# Side-chain replacements in a minibinder against a PqqD family protein

The target is a PqqD family protein from Bacillota.

Target sequence: MNKKDNNLLEFIPYKNLSYISDREEDNNRITIIIKRNSKIDKIILKIFRKAHKELYVHLDEIGSFIWRNIDGKKTVLNLCEVFMREHNVEQSEAINRTVYFLKILKNNKFIKFTVNR

Starting binder sequence: SEEERAELEALYQMLRRLIAEYAEEGKLSEEKAAIFFAALDRLASLFELNRDEMSPEEMIEILENFYEVLKEEVN

All structures and outcomes here are computed, with a score for the modelled interface judging each design in place of an experiment.

Step 1. Changing the binder's alanine 39 to phenylalanine is inferior by the score. Ala39, on helix 2, only grazes the target's Ile40, Ile43 and Ile44. A ring may be too bulky here, though the variant has no reliable pose to confirm that.

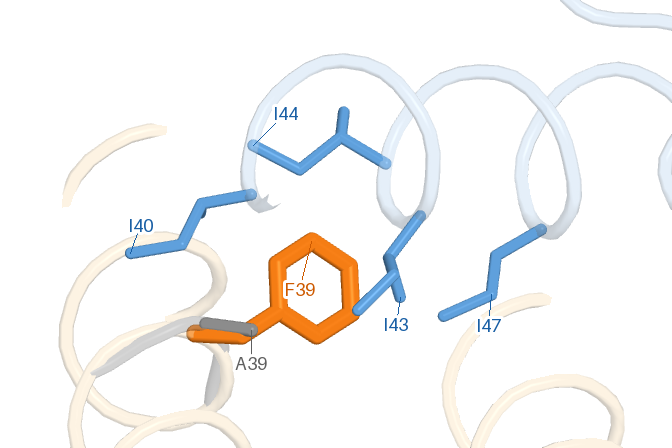
Alanine 39 to phenylalanine near target Ile40, Ile43, Ile44 and Ile47, with the old side chain gray, the new one orange and the target's residues blue. Each close-up shows one of several predicted models, with close polar atoms joined by dashes; the discussion ignores those that don't recur across predictions.

Step 2. Replacing glutamate 31 with alanine leaves the score about level, and the working design stays as it is. Alanine cannot keep this helix 2 residue's salt bridge to target Lys39, so the pairing seems dispensable, although the variant's placement is uncertain.

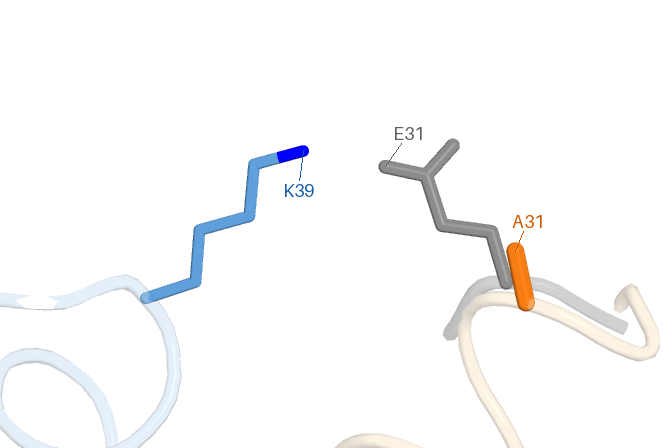
Glutamate 31 to alanine, beside target Lys39.

Step 3. With glutamate 31 changed to leucine, the binder is predicted to bind worse. Alanine also removes the salt bridge, so that loss is an insufficient explanation. A larger nonpolar group may sit poorly by target Lys39, but no dependable pose emerges.

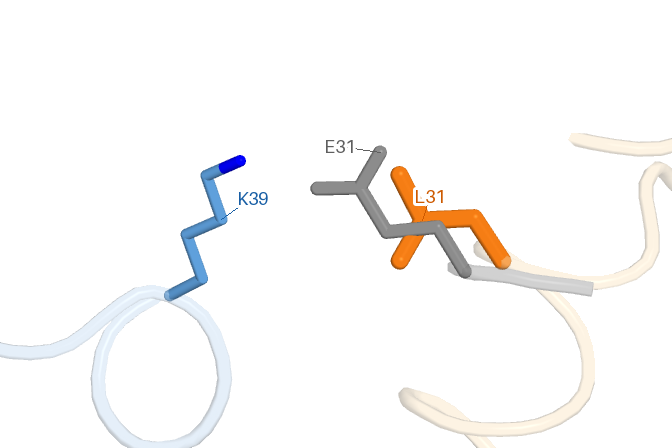
Glutamate 31 to leucine, beside target Lys39.

Step 4. Four replacements, phenylalanine 36 to tyrosine, alanine 39 to isoleucine, arginine 51 to histidine and glutamate 72 to tyrosine, together prove inferior by the score. In the working design, Phe36 rests on target Ile43, Arg51 has no lasting target contact, and Glu72 on helix 3 pairs with target Lys46 and Lys50. Losing that charge or crowding position 39 could be responsible; the model cannot place the variant with confidence.

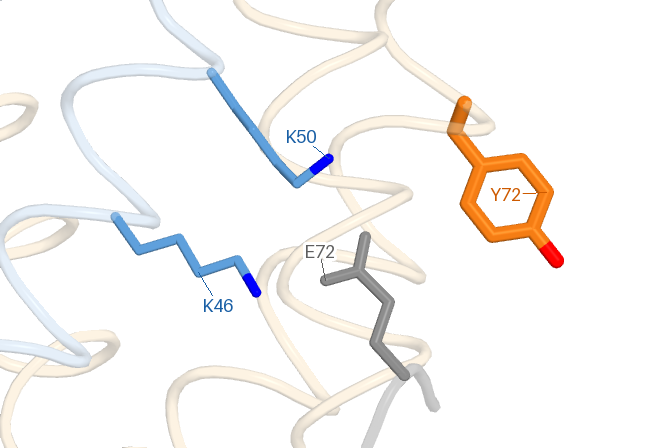
Glutamate 72 to tyrosine near target Lys46 and Lys50, with the variant laid onto the earlier design's pose.

Step 5. Glutamate 31 to aspartate, isoleucine 35 to phenylalanine, phenylalanine 36 to leucine and arginine 42 to glutamate give a design predicted to bind worse. Binder Ile35 and Phe36 cover the target's Ile40 and Ile43 between them, while Arg42 hydrogen-bonds to target Tyr19 and pairs with Asp41. Reversing its charge could repel that aspartate, but the pose is unresolved and no replacement is isolated.

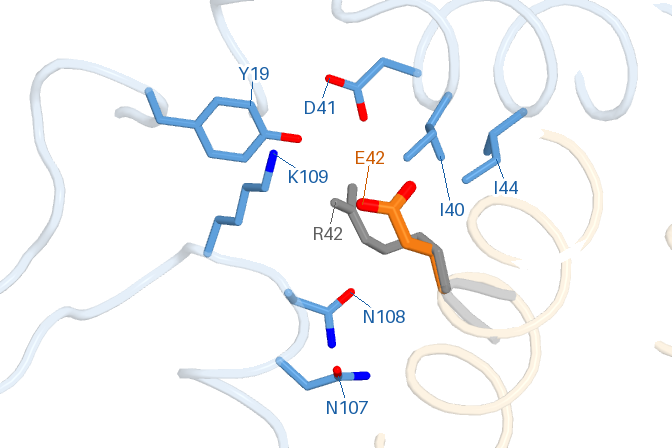
Arginine 42 to glutamate near target Tyr19, Asp41 and Lys109, overlaid on the earlier design's pose.

Step 6. The combination of leucine 49 to methionine, aspartate 52 to glutamine, glutamate 61 to isoleucine and glutamate 73 to lysine is inferior by the score. Binder Leu49 sits among target Val57, Phe101, Ile104, Leu105 and Phe110, and Asp52 pairs with target Arg29; the two glutamates hardly reach the target. Flexible methionine may fill the pocket less well, a guess with no firm pose behind it.

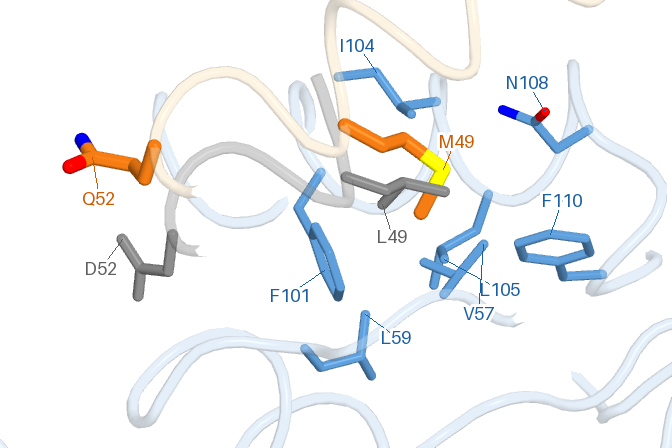
Leucine 49 to methionine and aspartate 52 to glutamine, with target Val57, Phe101, Ile104, Leu105 and Phe110.

Step 7. Predicted binding is worse after changing alanine 39 to threonine, arginine 42 to methionine, glutamate 48 to aspartate and valine 69 to leucine. Methionine cannot reproduce Arg42's polar contacts, and aspartate may fall short of Glu48's hydrogen bond to target Tyr100. Binder Val69 lies against target Lys46, Ile47 and Lys50. With the pose uncertain, any of the four could matter.

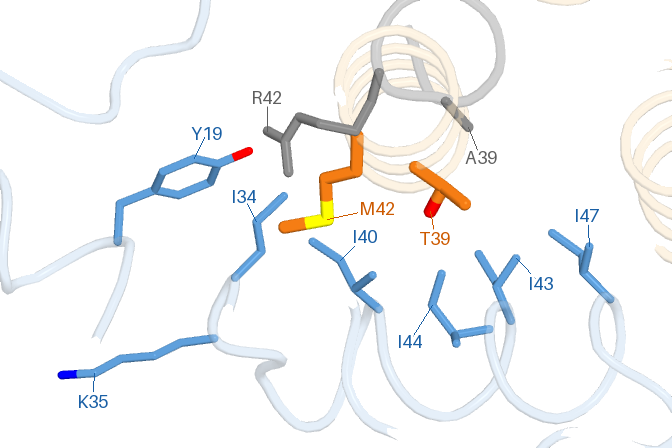
Arginine 42 to methionine and alanine 39 to threonine, near target Tyr19, Ile40, Ile43 and Ile44.

Step 8. Changing asparagine 65 to glutamine is superior by the score, and this variant becomes the working design. Asn65, on helix 3, touches only target Lys50, whereas glutamine, one carbon longer, also reaches Ala51. Binder Glu61 gains a salt bridge to target Lys53 as well. The extra reach probably helps seat this helix.

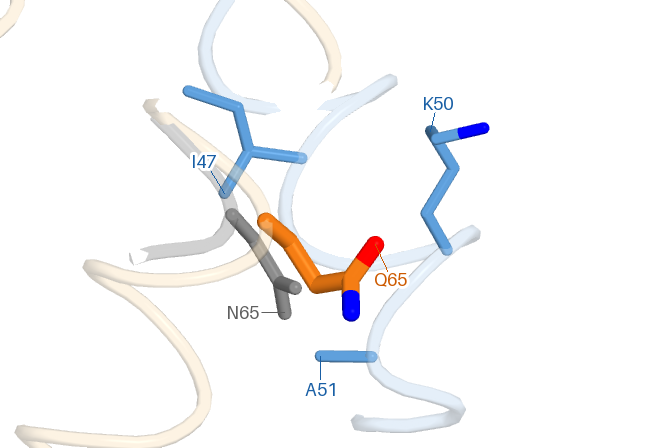
Asparagine 65 to glutamine, with target Ile47, Lys50 and Ala51.

Step 9. Phenylalanine 36 to proline, alanine 39 to isoleucine, arginine 42 to tyrosine and valine 69 to aspartate yield a design predicted to bind far worse, with no trustworthy pose. Proline may distort helix 2, tyrosine gives up the salt bridge to target Asp41, and aspartate brings a charge toward target Ile47. These effects cannot be separated.

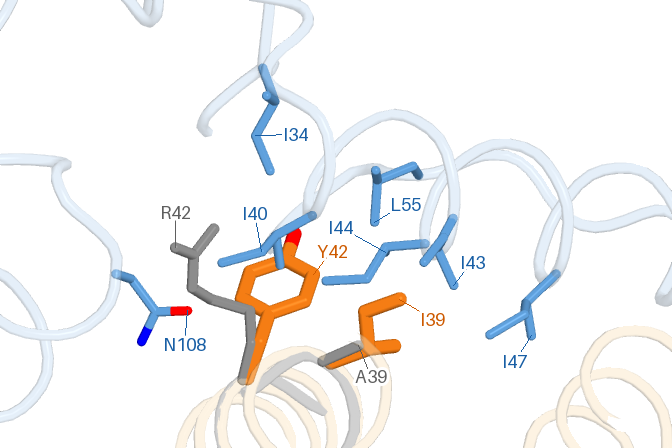
Arginine 42 to tyrosine and alanine 39 to isoleucine near target Ile40, Ile43 and Ile44, laid onto the earlier design's pose.

Step 10. Replacing isoleucine 62 with phenylalanine is inferior by the score. Ile62, on helix 3, lies against target Phe48 and Lys53. A ring may not fit with the binder's present neighboring residues, but the variant's pose is too uncertain to tell.

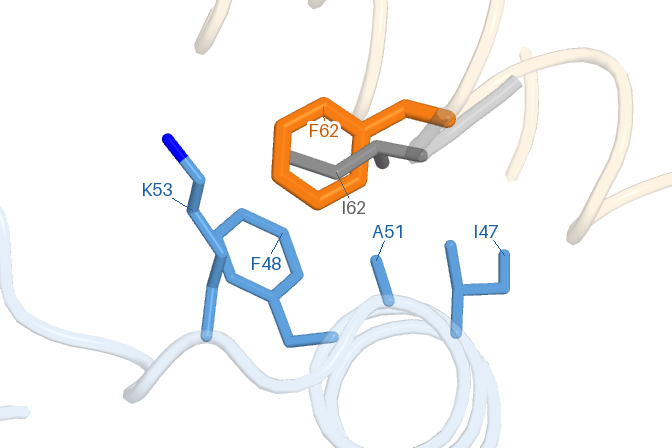
Isoleucine 62 to phenylalanine, with target Ile47, Phe48, Ala51 and Lys53.

Step 11. Isoleucine 62 to glutamate is predicted to bind far worse. Although target Lys53 is close, a charge against Phe48 probably costs more than a salt bridge could return. The model finds no convincing placement.

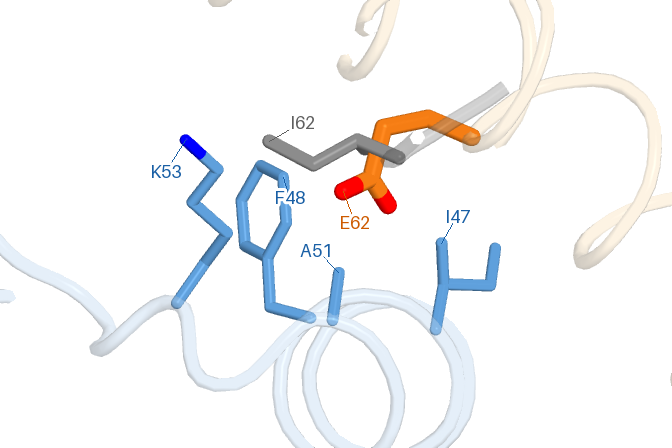
Isoleucine 62 to glutamate, with target Ile47, Phe48, Ala51 and Lys53.

Step 12. Asparagine 50 to methionine, aspartate 52 to histidine, isoleucine 62 to phenylalanine and glutamine 65 to isoleucine are together far superior by the score, and all four enter the working design. Binder Met50 leaves target Val57 for Phe48. His52, in the binder's loop, takes over Asn50's hydrogen bond to the backbone of target His58 and rests against Asp60, where aspartate had put like charges together. Phe62 adds target Ile47 and Ala51 to its contacts, and Ile65 adds Ile47.

Along helix 2, Ala39 now meets target Ile43 and the backbone of Ser45 hydrogen-bonds to Asn108, while Ile35 loses Ile43 and Leu43 loses Phe48. A broader nonpolar patch plausibly contributes, but no single replacement can be credited. Since Phe62 alone scores worse, its value apparently depends on its companions.

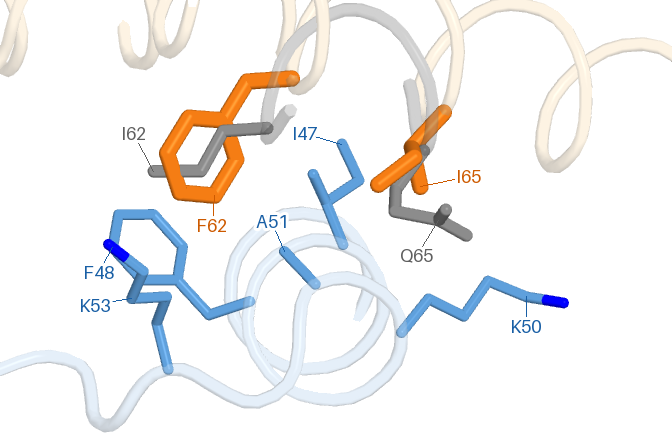
Isoleucine 62 to phenylalanine and glutamine 65 to isoleucine, with target Ile47, Phe48, Lys50, Ala51 and Lys53.

Step 13. With arginine 42 to histidine, leucine 49 to tyrosine, methionine 50 to leucine and glutamate 72 to glutamine, the design is far inferior by the score. Tyrosine may overfill Leu49's pocket, and leucine may miss Met50's contact with target Phe48. The other two replacements likely weaken pairing with target Asp41, Lys46 and Lys50. No reliable pose distinguishes these possibilities.

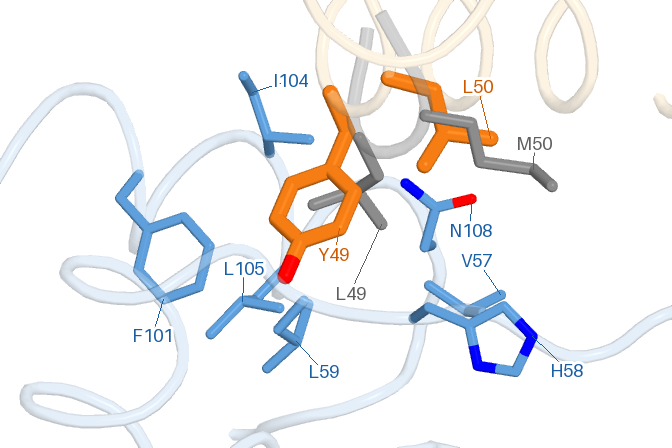
Leucine 49 to tyrosine and methionine 50 to leucine near target Val57, Phe101, Ile104 and Leu105, overlaid on the earlier design's pose.

Step 14. Changing alanine 38 to proline, serine 45 to lysine, leucine 46 to alanine and phenylalanine 66 to asparagine makes predicted binding far worse. In the working design, Ala38 touches target Ile40, Ser45 and Leu46 meet Asn108, and Phe66 covers Ile47. A helix-breaking proline and the loss of two large nonpolar groups could each do harm, though the variant's position remains unsettled.

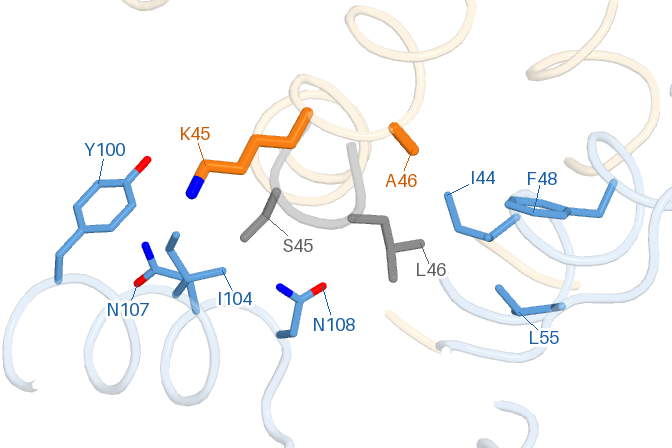
Leucine 46 to alanine and serine 45 to lysine near target Ile44, Ile104 and Asn108, laid onto the earlier design's pose.

Step 15. Isoleucine 35 to valine, leucine 43 to phenylalanine, serine 45 to glutamate and phenylalanine 62 to tyrosine are jointly far inferior by the score. Binder Phe43 adds target Ile47 and Phe48, and Glu45 hydrogen-bonds to Asn107 and Asn108. However, Tyr62 loses target Ile47, and Val35 trades Lys39 and Ile40 for Ile43. The binder's Glu31, Ala38 and Arg42 also lose their links to target Lys39, Ile40 and Tyr19, respectively. The new contacts may come at the cost of shifting helix 2.

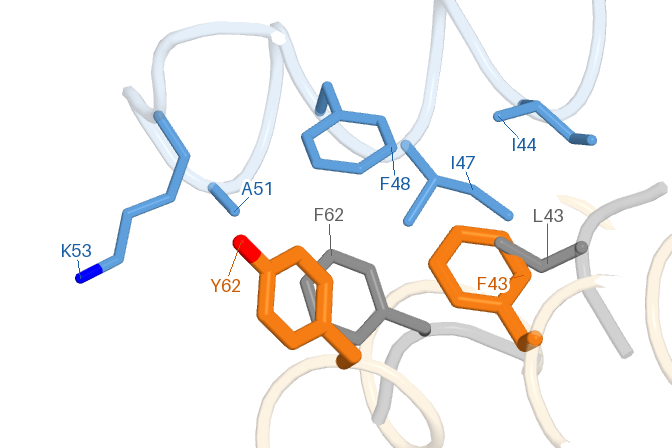
Phenylalanine 62 to tyrosine and leucine 43 to phenylalanine, with target Ile44, Ile47, Phe48, Ala51 and Lys53.

Step 16. Leucine 49 to glutamate, on its own, is predicted to bind far worse. The variant cannot be placed confidently, but burying a carboxylate among target Val57, Phe101, Ile104, Leu105 and Phe110 is the likely problem.

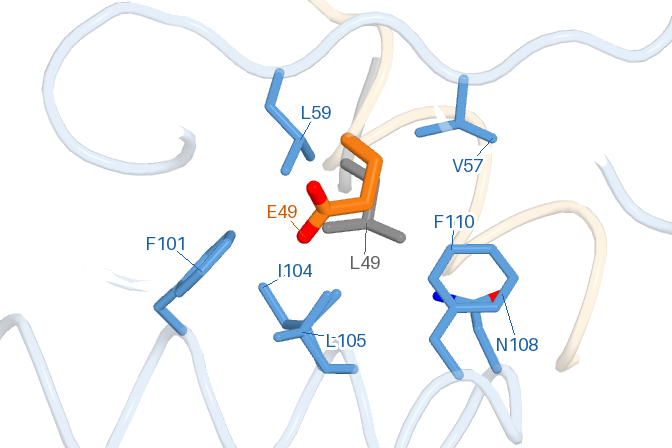
Leucine 49 to glutamate, with target Val57, Phe101, Ile104, Leu105 and Phe110.

Step 17. Replacing phenylalanine 62 with tryptophan is far inferior by the score. Trp62 keeps target Phe48, Ala51 and Lys53 but, like tyrosine, loses Ile47. Binder Met50 also leaves target Phe48, Leu49 leaves Leu105, and Ser45 loses its hydrogen bond to Asn108. The larger ring appears to disturb the fit well beyond its own site.

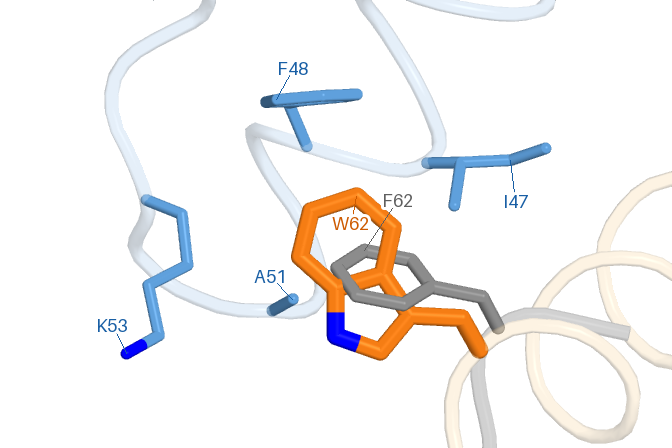
Phenylalanine 62 to tryptophan, with target Ile47, Phe48, Ala51 and Lys53.

Step 18. Isoleucine 65 to serine is predicted to bind worse. Ser65 still touches target Ile47 and Lys50 but no longer Ala51, and helix 2 exchanges several contacts, with binder Ile35 losing target Ile40. As with asparagine and glutamine, the comparison suggests that reaching Ala51 is useful.

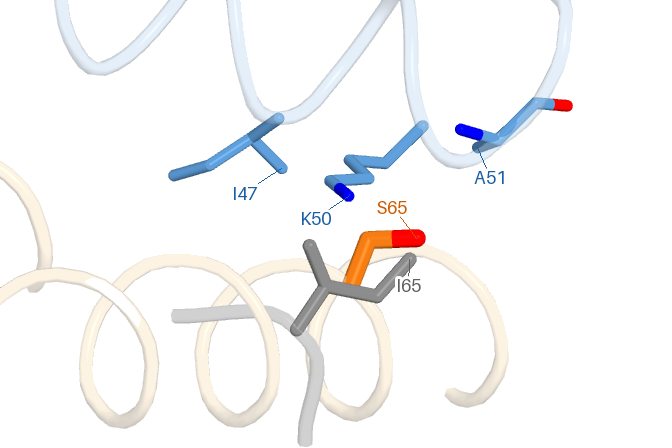
Isoleucine 65 to serine, with target Ile47, Lys50 and Ala51.

The best design overall comes from step 12 and differs from the start by Met50, His52, Phe62 and Ile65. It is far superior to the start by the score, and its interface is modelled with confidence.

Final binder sequence: SEEERAELEALYQMLRRLIAEYAEEGKLSEEKAAIFFAALDRLASLFELMRHEMSPEEMIEFLEIFYEVLKEEVN

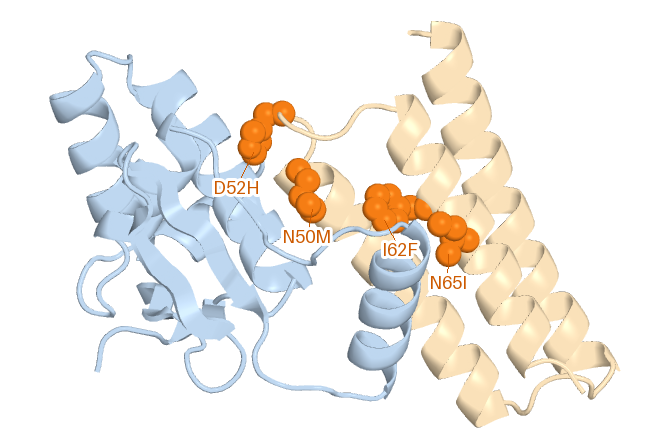
The whole final complex, with the target pale blue, the binder pale orange and the side chains that differ from the start as orange spheres.

The predictions favor a binder that covers two nonpolar sites. Leucine at binder position 49 fills the pocket around target Val57, Phe101, Ile104, Leu105 and Phe110. Met50, Phe62 and Ile65 together cover target Ile47, Phe48 and Ala51, with Phe62 favored only in combination and position 65 preferring a side chain that reaches Ala51. Around these sites, the best model has binder Arg42 meeting target Tyr19 and Asp41, His52 bonding to the His58 backbone, and Glu72 pairing with Lys46 and Lys50, though none is tested alone. The charge at binder position 31 appears optional. The predictions disfavor glutamate at 49 or 62, tryptophan at 62, serine at 65, phenylalanine at 39 and leucine at 31, and, less certainly, prolines in helix 2.